Scientist: The target is a SnoaL-like domain-containing protein.

Target sequence: MTRTDLHSDALPSTVRGFLAAGTVHDADTASSFLTADVVVVDQDETFRGRDEVHAFLRDAGSEFEYTTEQTGARRVDDDHWVVTLRLEGTFPGGVAELDYRFTLRAGLIAELVIANHEA

Starting binder: DKLYTLEDVLKMMEREGEKIFKKYNITEEGLKVYRELFNRMYNKIKGTKIFTEAEARRAVRRFKDLLRPFEQWVKREQ

A model of the two together, with the target as the first chain:
């Protein structure tokens, strides 16, 4: 597998921790990496603040059983990172690919935009 | 406090499916898969007759999660 993106160890520890918590559906731990005024955008819906985002994280991905592989990571600058995830599971086509676009502020996640990966 | 019937929630789910149908040419196979996903969510929620706004939004979001990989698959088939 040849990728020109950053190795996962190069990601900020906050981003790595958030993604790891998400993999095990631990919304409480995932929320500990967020600013108080965090914004998440997914599927044309915006969630603002820790309470709304916590509820979103609790429910995200709950309808399928799947595995997650990080297939890419890109540093835009110190405060902006893009992580590409490949999900394989029991859904149509067997595969979904997503980009997680992080905006950091003072070492915490201030914004996350989840979108379909566009090749 | 607005309340939603099961029928209201099903219509909200249908509107989400329509967004995909507006973007792509859907085959007969694709329609069969879509109906299976719709029925899967319907079967999960049909025991609830009245939804709060939060419950209705949650049900629709769960259906959109089912639709995400379906949409990517339909796109790949174009």
């Amino acid at each position: 597998m040849t990728r020109t993106d950053l190795h996962s160890d190069a990601l900020p520890s906050t981003v790595r921790g958030f993604l790891a918590a998400g993999t095990v559906h631990d919304a409480d731990t995932a929320s500990s990496f967020l600013t108080a005024d965090v914004v998440v955008v997914d599927q044309d819906e915006t969630f603002r603040g820790r309470d709304e985002v916590h509820a979103f994280l609790r429910d995200a991905g709950s309808e399928f059983e799947y595995t997650t592989e990080q297939t890419g990571a890109r540093r835009v600058d110190d405060d902006h990172w893009v992580v590409t995830l490949r999900l394989e599971g029991t859904f149509p086509g067997g595969v979904a690919e997503l980009d997680y676009r992080f905006t950091l502020r003072a070492g915490l996640i201030a914004e996350l935009v989840i979108a379909n990966h566009e090749a | 406090d607005k309340l939603y019937t099961l029928e209201d929630v099903l219509k909200m789910m249908e509107r989400e499916g329509e967004k995909i149908f507006k973007k792509y040419n859907i085959t007969e196979e694709g329609l069969k898969v879509y109906r299976e996903l719709f029925n899967r969510m319907y079967n999960k929620i049909k025991g609830t007759k009245i939804f709060t706004e939060a419950e209705a939004r949650r049900a629709v979001r769960r259906f959109k999660d089912l639709l995400r990989p379906f949409e990517q698959w339909v796109k790949r088939e174009q």

All structures and outcomes here are computed predictions, not measurements.

The first variant has D65E and Q72P, in the binder's third helix. D65 hydrogen-bonds to target Q43, near the like-charged D42. Q72 lies against target A96 and hydrogen-bonds to N116 and the E97 backbone. Does the binder now bind more or less avidly?

Colleague: Far less avidly, the prediction says, and no reliable pose emerges. Proline cannot make glutamine's hydrogen bonds and may distort the helix, though D65E could contribute too.

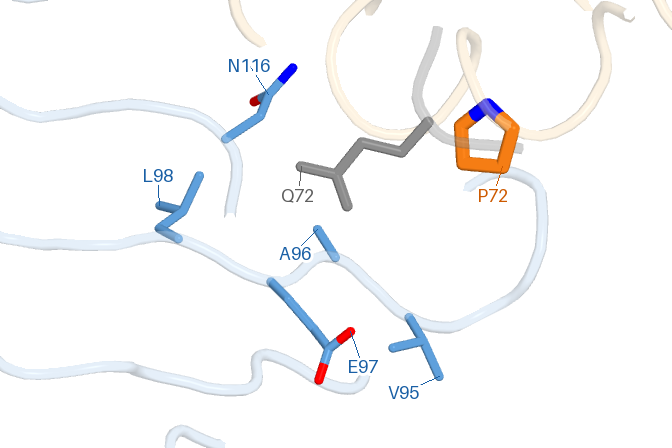
Q72P laid onto the earlier pose near target A96, E97 and N116, with the old side chain gray, the new orange and target residues blue. Each close-up shows one of several predicted models, with close polar atoms joined by dashes; only those that persist from model to model count as bonds in the text.

Scientist: Where do L66G and E77Q stand against the running best? Binder L66 rests on target E63 and F64; E77 has no lasting contact.

Colleague: Ahead in predicted binding, so both carry forward. G66 only grazes target F64 and P92, while binder L37 gains F64 and R62 gains a salt bridge to target D59. Removing bulk may let the helices settle better, but neither replacement is tested alone.

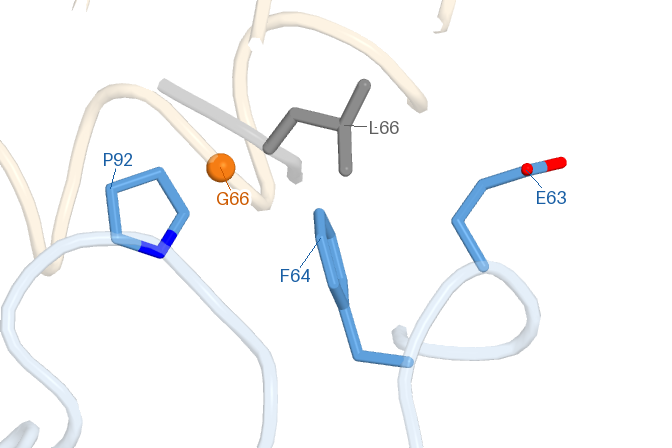
L66G beside target E63, F64 and P92.

Scientist: Rank Q72E against the running best. Q72 still meets target A96, E97 and N116.

Colleague: The running best is predicted to bind far more strongly. E72 merely brushes target V95, A96 and N116, without the hydrogen bonds. Glutamate has glutamine's shape but no amide to donate to a backbone carbonyl, which probably matters here.

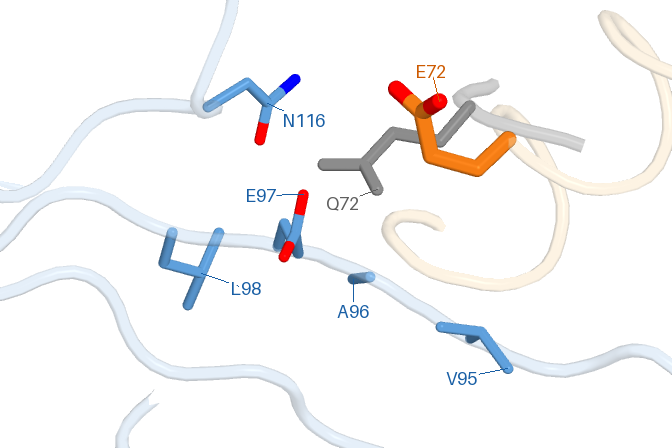
Q72E near target V95, A96, E97 and N116.

Scientist: Can K64T with D65W out-bind the running best? Both old residues hydrogen-bond to target Q43, and D65 also to the G61 backbone.

Colleague: No, it falls short in the prediction. T64 still bonds to Q43, and W65 lies against target A60, G61, F64, Y66, L87 and F91. That added packing may not repay the loss of D65's hydrogen bonds and binder R62's bridge to D59.

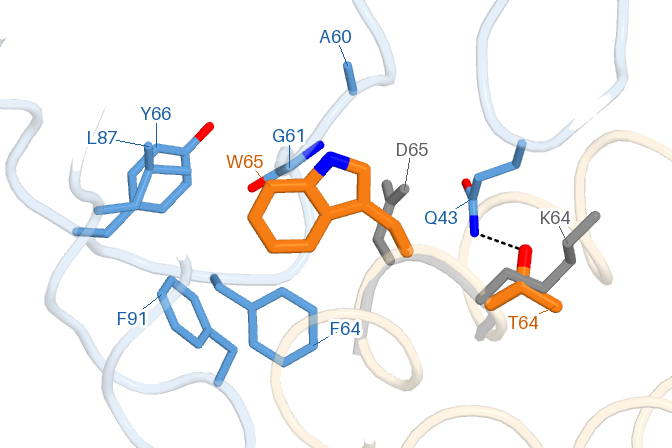
D65W and K64T near target Q43, F64, Y66 and F91.

Scientist: Imagine adding only G66A and P69R. G66 skims target F64 and P92, and P69 sits on F91. How would affinity compare?

Colleague: Predicted affinity is much lower, with no dependable pose. A long, charged arginine may suit this aromatic patch poorly, or alanine may crowd it.

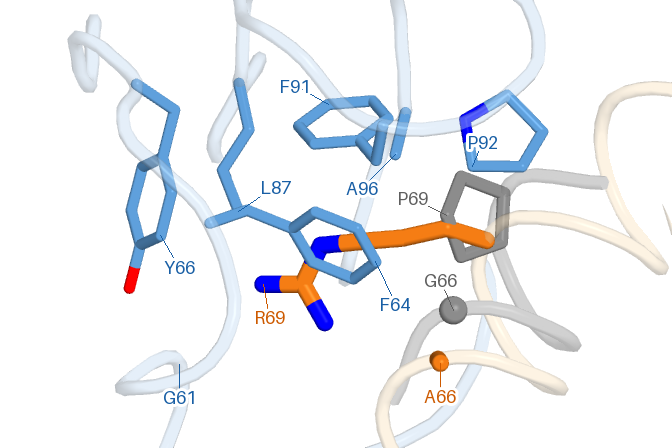
P69R and G66A near target F64, F91 and P92.

Scientist: Binder R76 only brushes target G93 and V95. After R76Q, is binding more or less avid?

Colleague: Less avid, as modelled. Q76 makes no stable contact, and binder Q72 loses its packing on A96. Arginine may help position this end of the helix, or complement the acidic target from a distance.

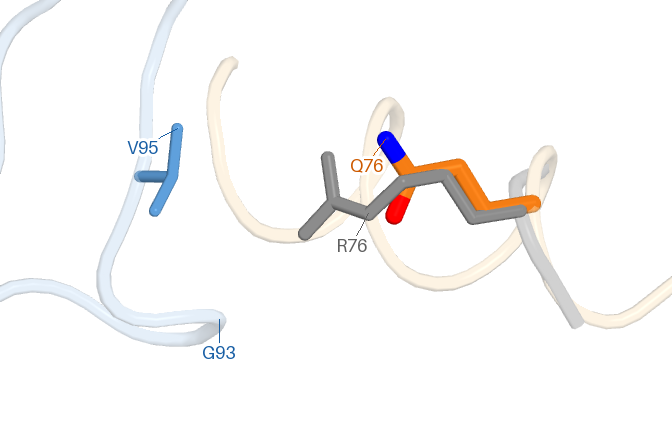
R76Q near target G93 and V95.

Scientist: Where does R58I with D65G stand? R58 leans on target D59, and D65 bonds to Q43 and G61.

Colleague: Behind the running best in predicted binding. I58 hardly reaches D59, and G65 only grazes Q43 and F64. Binder F70 gains a backbone hydrogen bond with target P92, apparently too little to offset the lost polar contacts.

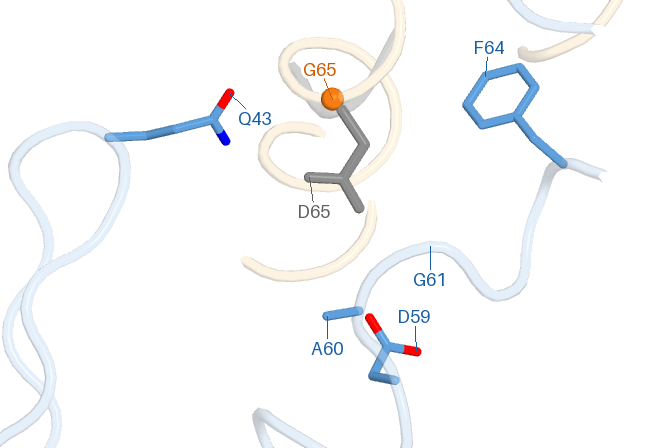
D65G near target Q43, G61 and F64.

Scientist: Rank R62Q with W73F against the running best. R62 forms salt bridges with target D59 and E63; W73 covers G93.

Colleague: The running best is computed to be much stronger. Q62 hydrogen-bonds to E63, but both bridges go, as does binder M41's contact with E63. F73 still covers G93, so I suspect the lost charge, though the smaller ring may also matter.

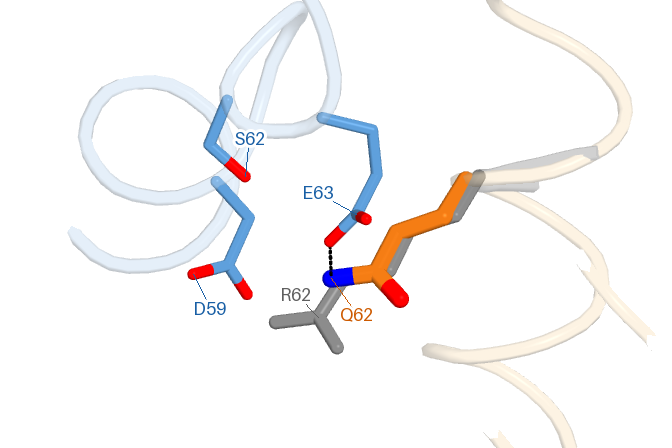
R62Q beside target D59, S62 and E63.

Scientist: Can Q72L with W73T out-bind the running best? The old residues meet target A96, E97, N116 and G93.

Colleague: No, it is predicted to fall far short, without a credible pose. Leucine offers no side-chain hydrogen bonds, and threonine lacks tryptophan's broad face; either could be responsible.

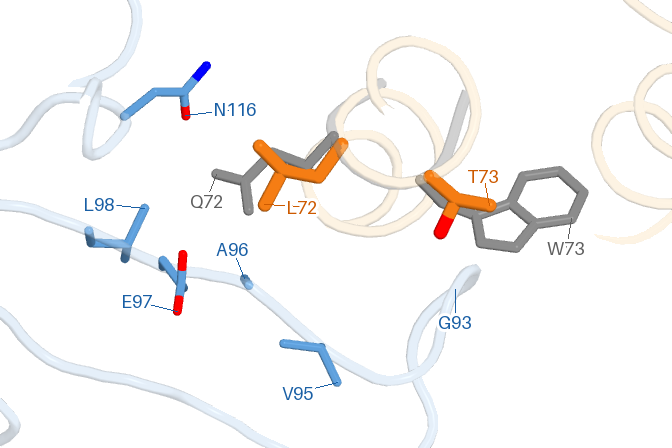
Q72L and W73T laid onto the earlier pose near target G93, A96, E97 and N116.

Scientist: Imagine L37Q with W73L. L37, in the binder's second helix, rests on target F64 and P92, and W73 on G93. How would affinity compare?

Colleague: Expected affinity is far lower, and the pose is again uncertain. A polar amide against a greasy patch and a missing aromatic ring plausibly both weaken the packing.

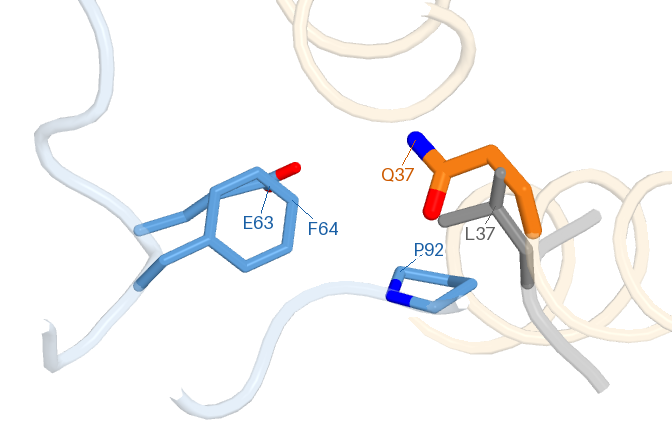
L37Q near target E63, F64 and P92.

Scientist: Binder T5, in a strand, has no lasting target contact, while F70 lies on target P92. After T5S and F70Y, is binding more or less avid?

Colleague: More avid, the prediction suggests, and both are kept. Y70 stays on P92, as aromatic rings often do with proline, and S5 stays clear of the target. The contacts don't explain the gain.

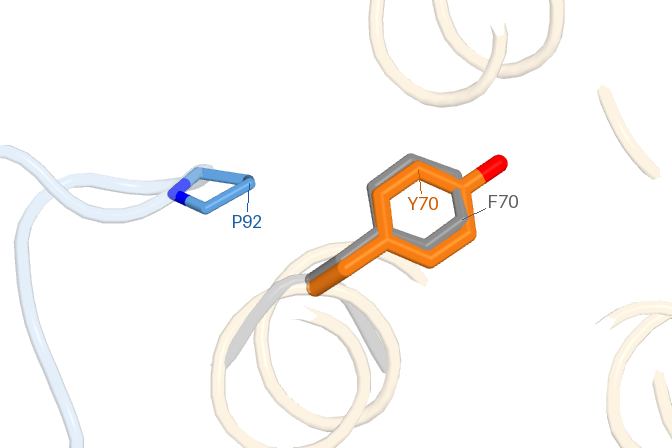
F70Y beside target P92.

Scientist: Where does R62K with Q72N stand? R62 bridges target D59 and E63, and Q72 bonds to E97 and N116.

Colleague: Far behind in predicted binding. K62 touches both acids but bridges only E63, and N72 just skims V95. The chemistry is similar, so reach and geometry probably count: asparagine is shorter, and lysine lacks arginine's forked tip.

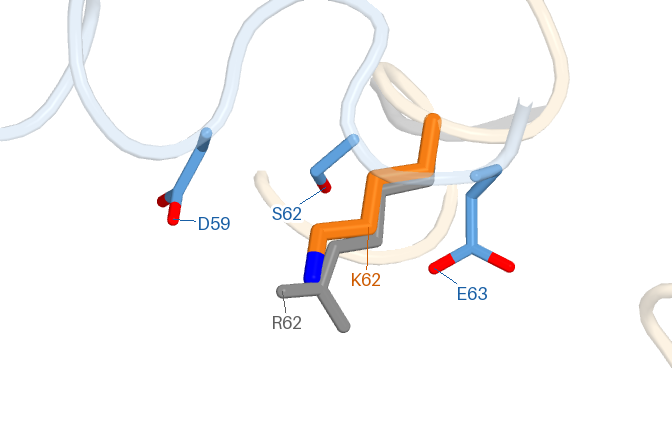
R62K near target D59, S62 and E63.

Scientist: Rank R57K with R68M against the running best. R57 pairs with target E45; R68 pairs with D42 and lies on Q43, L98 and N116.

Colleague: They look equivalent in the prediction, so the running best stays. K57 loses steady contact, while M68 settles on target A96 and L98. Binder K19 and K64 gain bridges to target D44, which may help offset the lost ones.

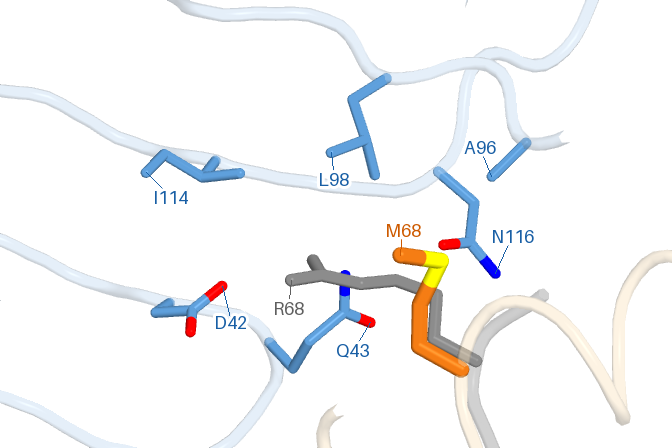
R68M near target D42, A96 and L98.

Scientist: Can V33I with K44R out-bind the running best? In the second helix, V33 grazes target P92 and K44 bridges E63.

Colleague: No, it is a predicted tie, and neither is kept. I33 rests more fully on P92 and R44 keeps the bridge, so both positions seem to tolerate similar side chains.

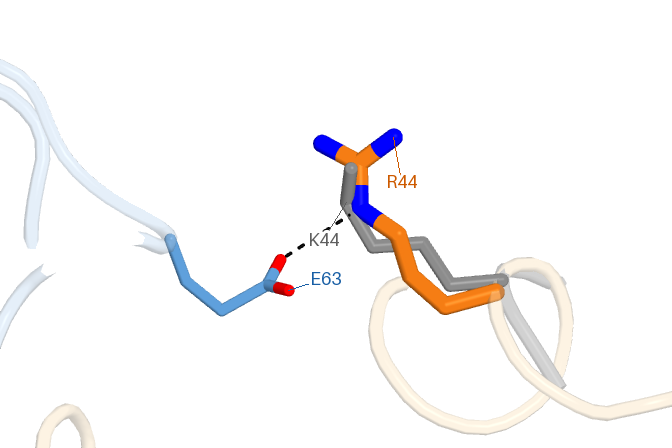
K44R beside target E63.

Scientist: Imagine only G30Q, also in the second helix. G30 has no regular target contact. How would affinity compare?

Colleague: Predicted affinity is higher, so this becomes the running best. Q30 makes no steady contact either, and binder Q72 loses packing on N116 while keeping its hydrogen bond. Glutamine favors helices more than glycine does, so it may steady the fold.

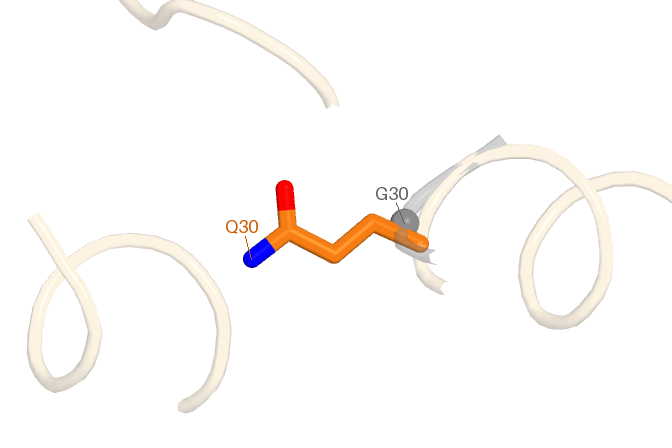
G30Q, with no target residue close enough to be drawn.

Scientist: Binder R61 bridges target E45 and lies on F47, while G66 skims F64 and P92. After R61K and G66S, is binding more or less avid?

Colleague: Much less avid, as computed. K61 bridges D42 instead and touches E45, F47 and F56, while S66 presses on F64. Binder R62 loses its D59 bridge and D65 its G61 bond. A side chain at 66 may push the helix out of place, though R61K could share the blame.

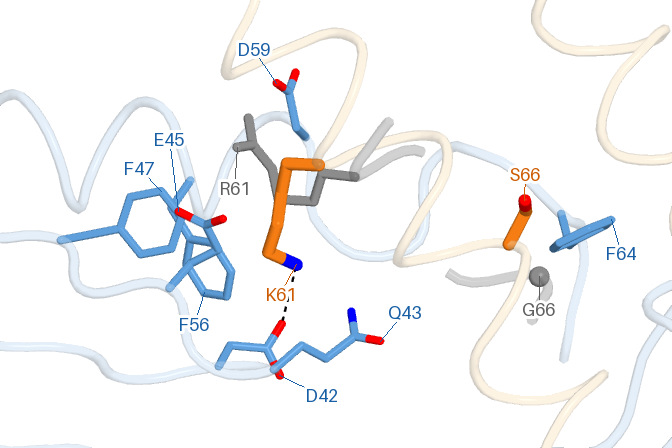
R61K and G66S near target D42, E45, F47 and F64.

Scientist: Which design is best overall?

Colleague: The one carrying T5S, G30Q, L66G, F70Y and E77Q. It is predicted to bind far better than the start, with a confidently modelled interface.

Final binder: DKLYSLEDVLKMMEREGEKIFKKYNITEEQLKVYRELFNRMYNKIKGTKIFTEAEARRAVRRFKDGLRPYEQWVKRQQ

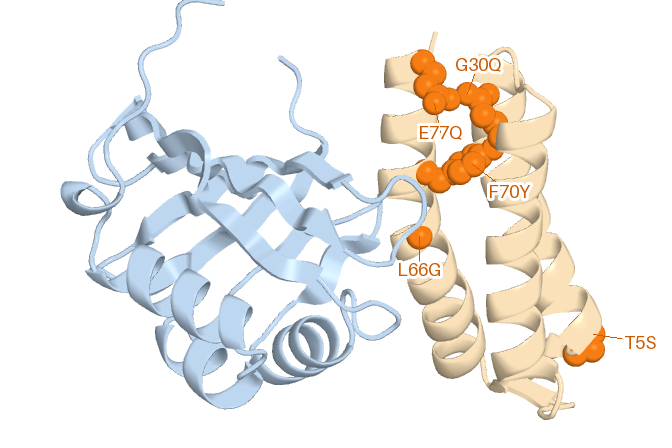
The final complex, with the target pale blue, the binder pale orange and side chains that differ from the start as orange spheres.

Scientist: What does this target want from a binder?

Colleague: The predictions favor a third helix with glutamine at 72, bonding to target N116 and the E97 backbone. Every variant changing it fares far worse, including Q72E alone. They also favor keeping R76 nearby, and a helix-friendly glutamine at 30.

The other preferences come from paired replacements and are less certain. Binder R61 and R62 suit target E45, D59 and E63, with a positive charge at 44 also meeting E63. D65 supplies hydrogen bonds to target Q43 and G61. Binder L37, P69, an aromatic at 70 and W73 cover target F64 and the F91 to G93 loop, with glycine at 66 apparently leaving room. Position 68 seems to accept arginine or methionine.

The predictions argue against adding bulk at 66, putting polar side chains on that hydrophobic patch, or assuming lysine can stand in for arginine at 61 or 62.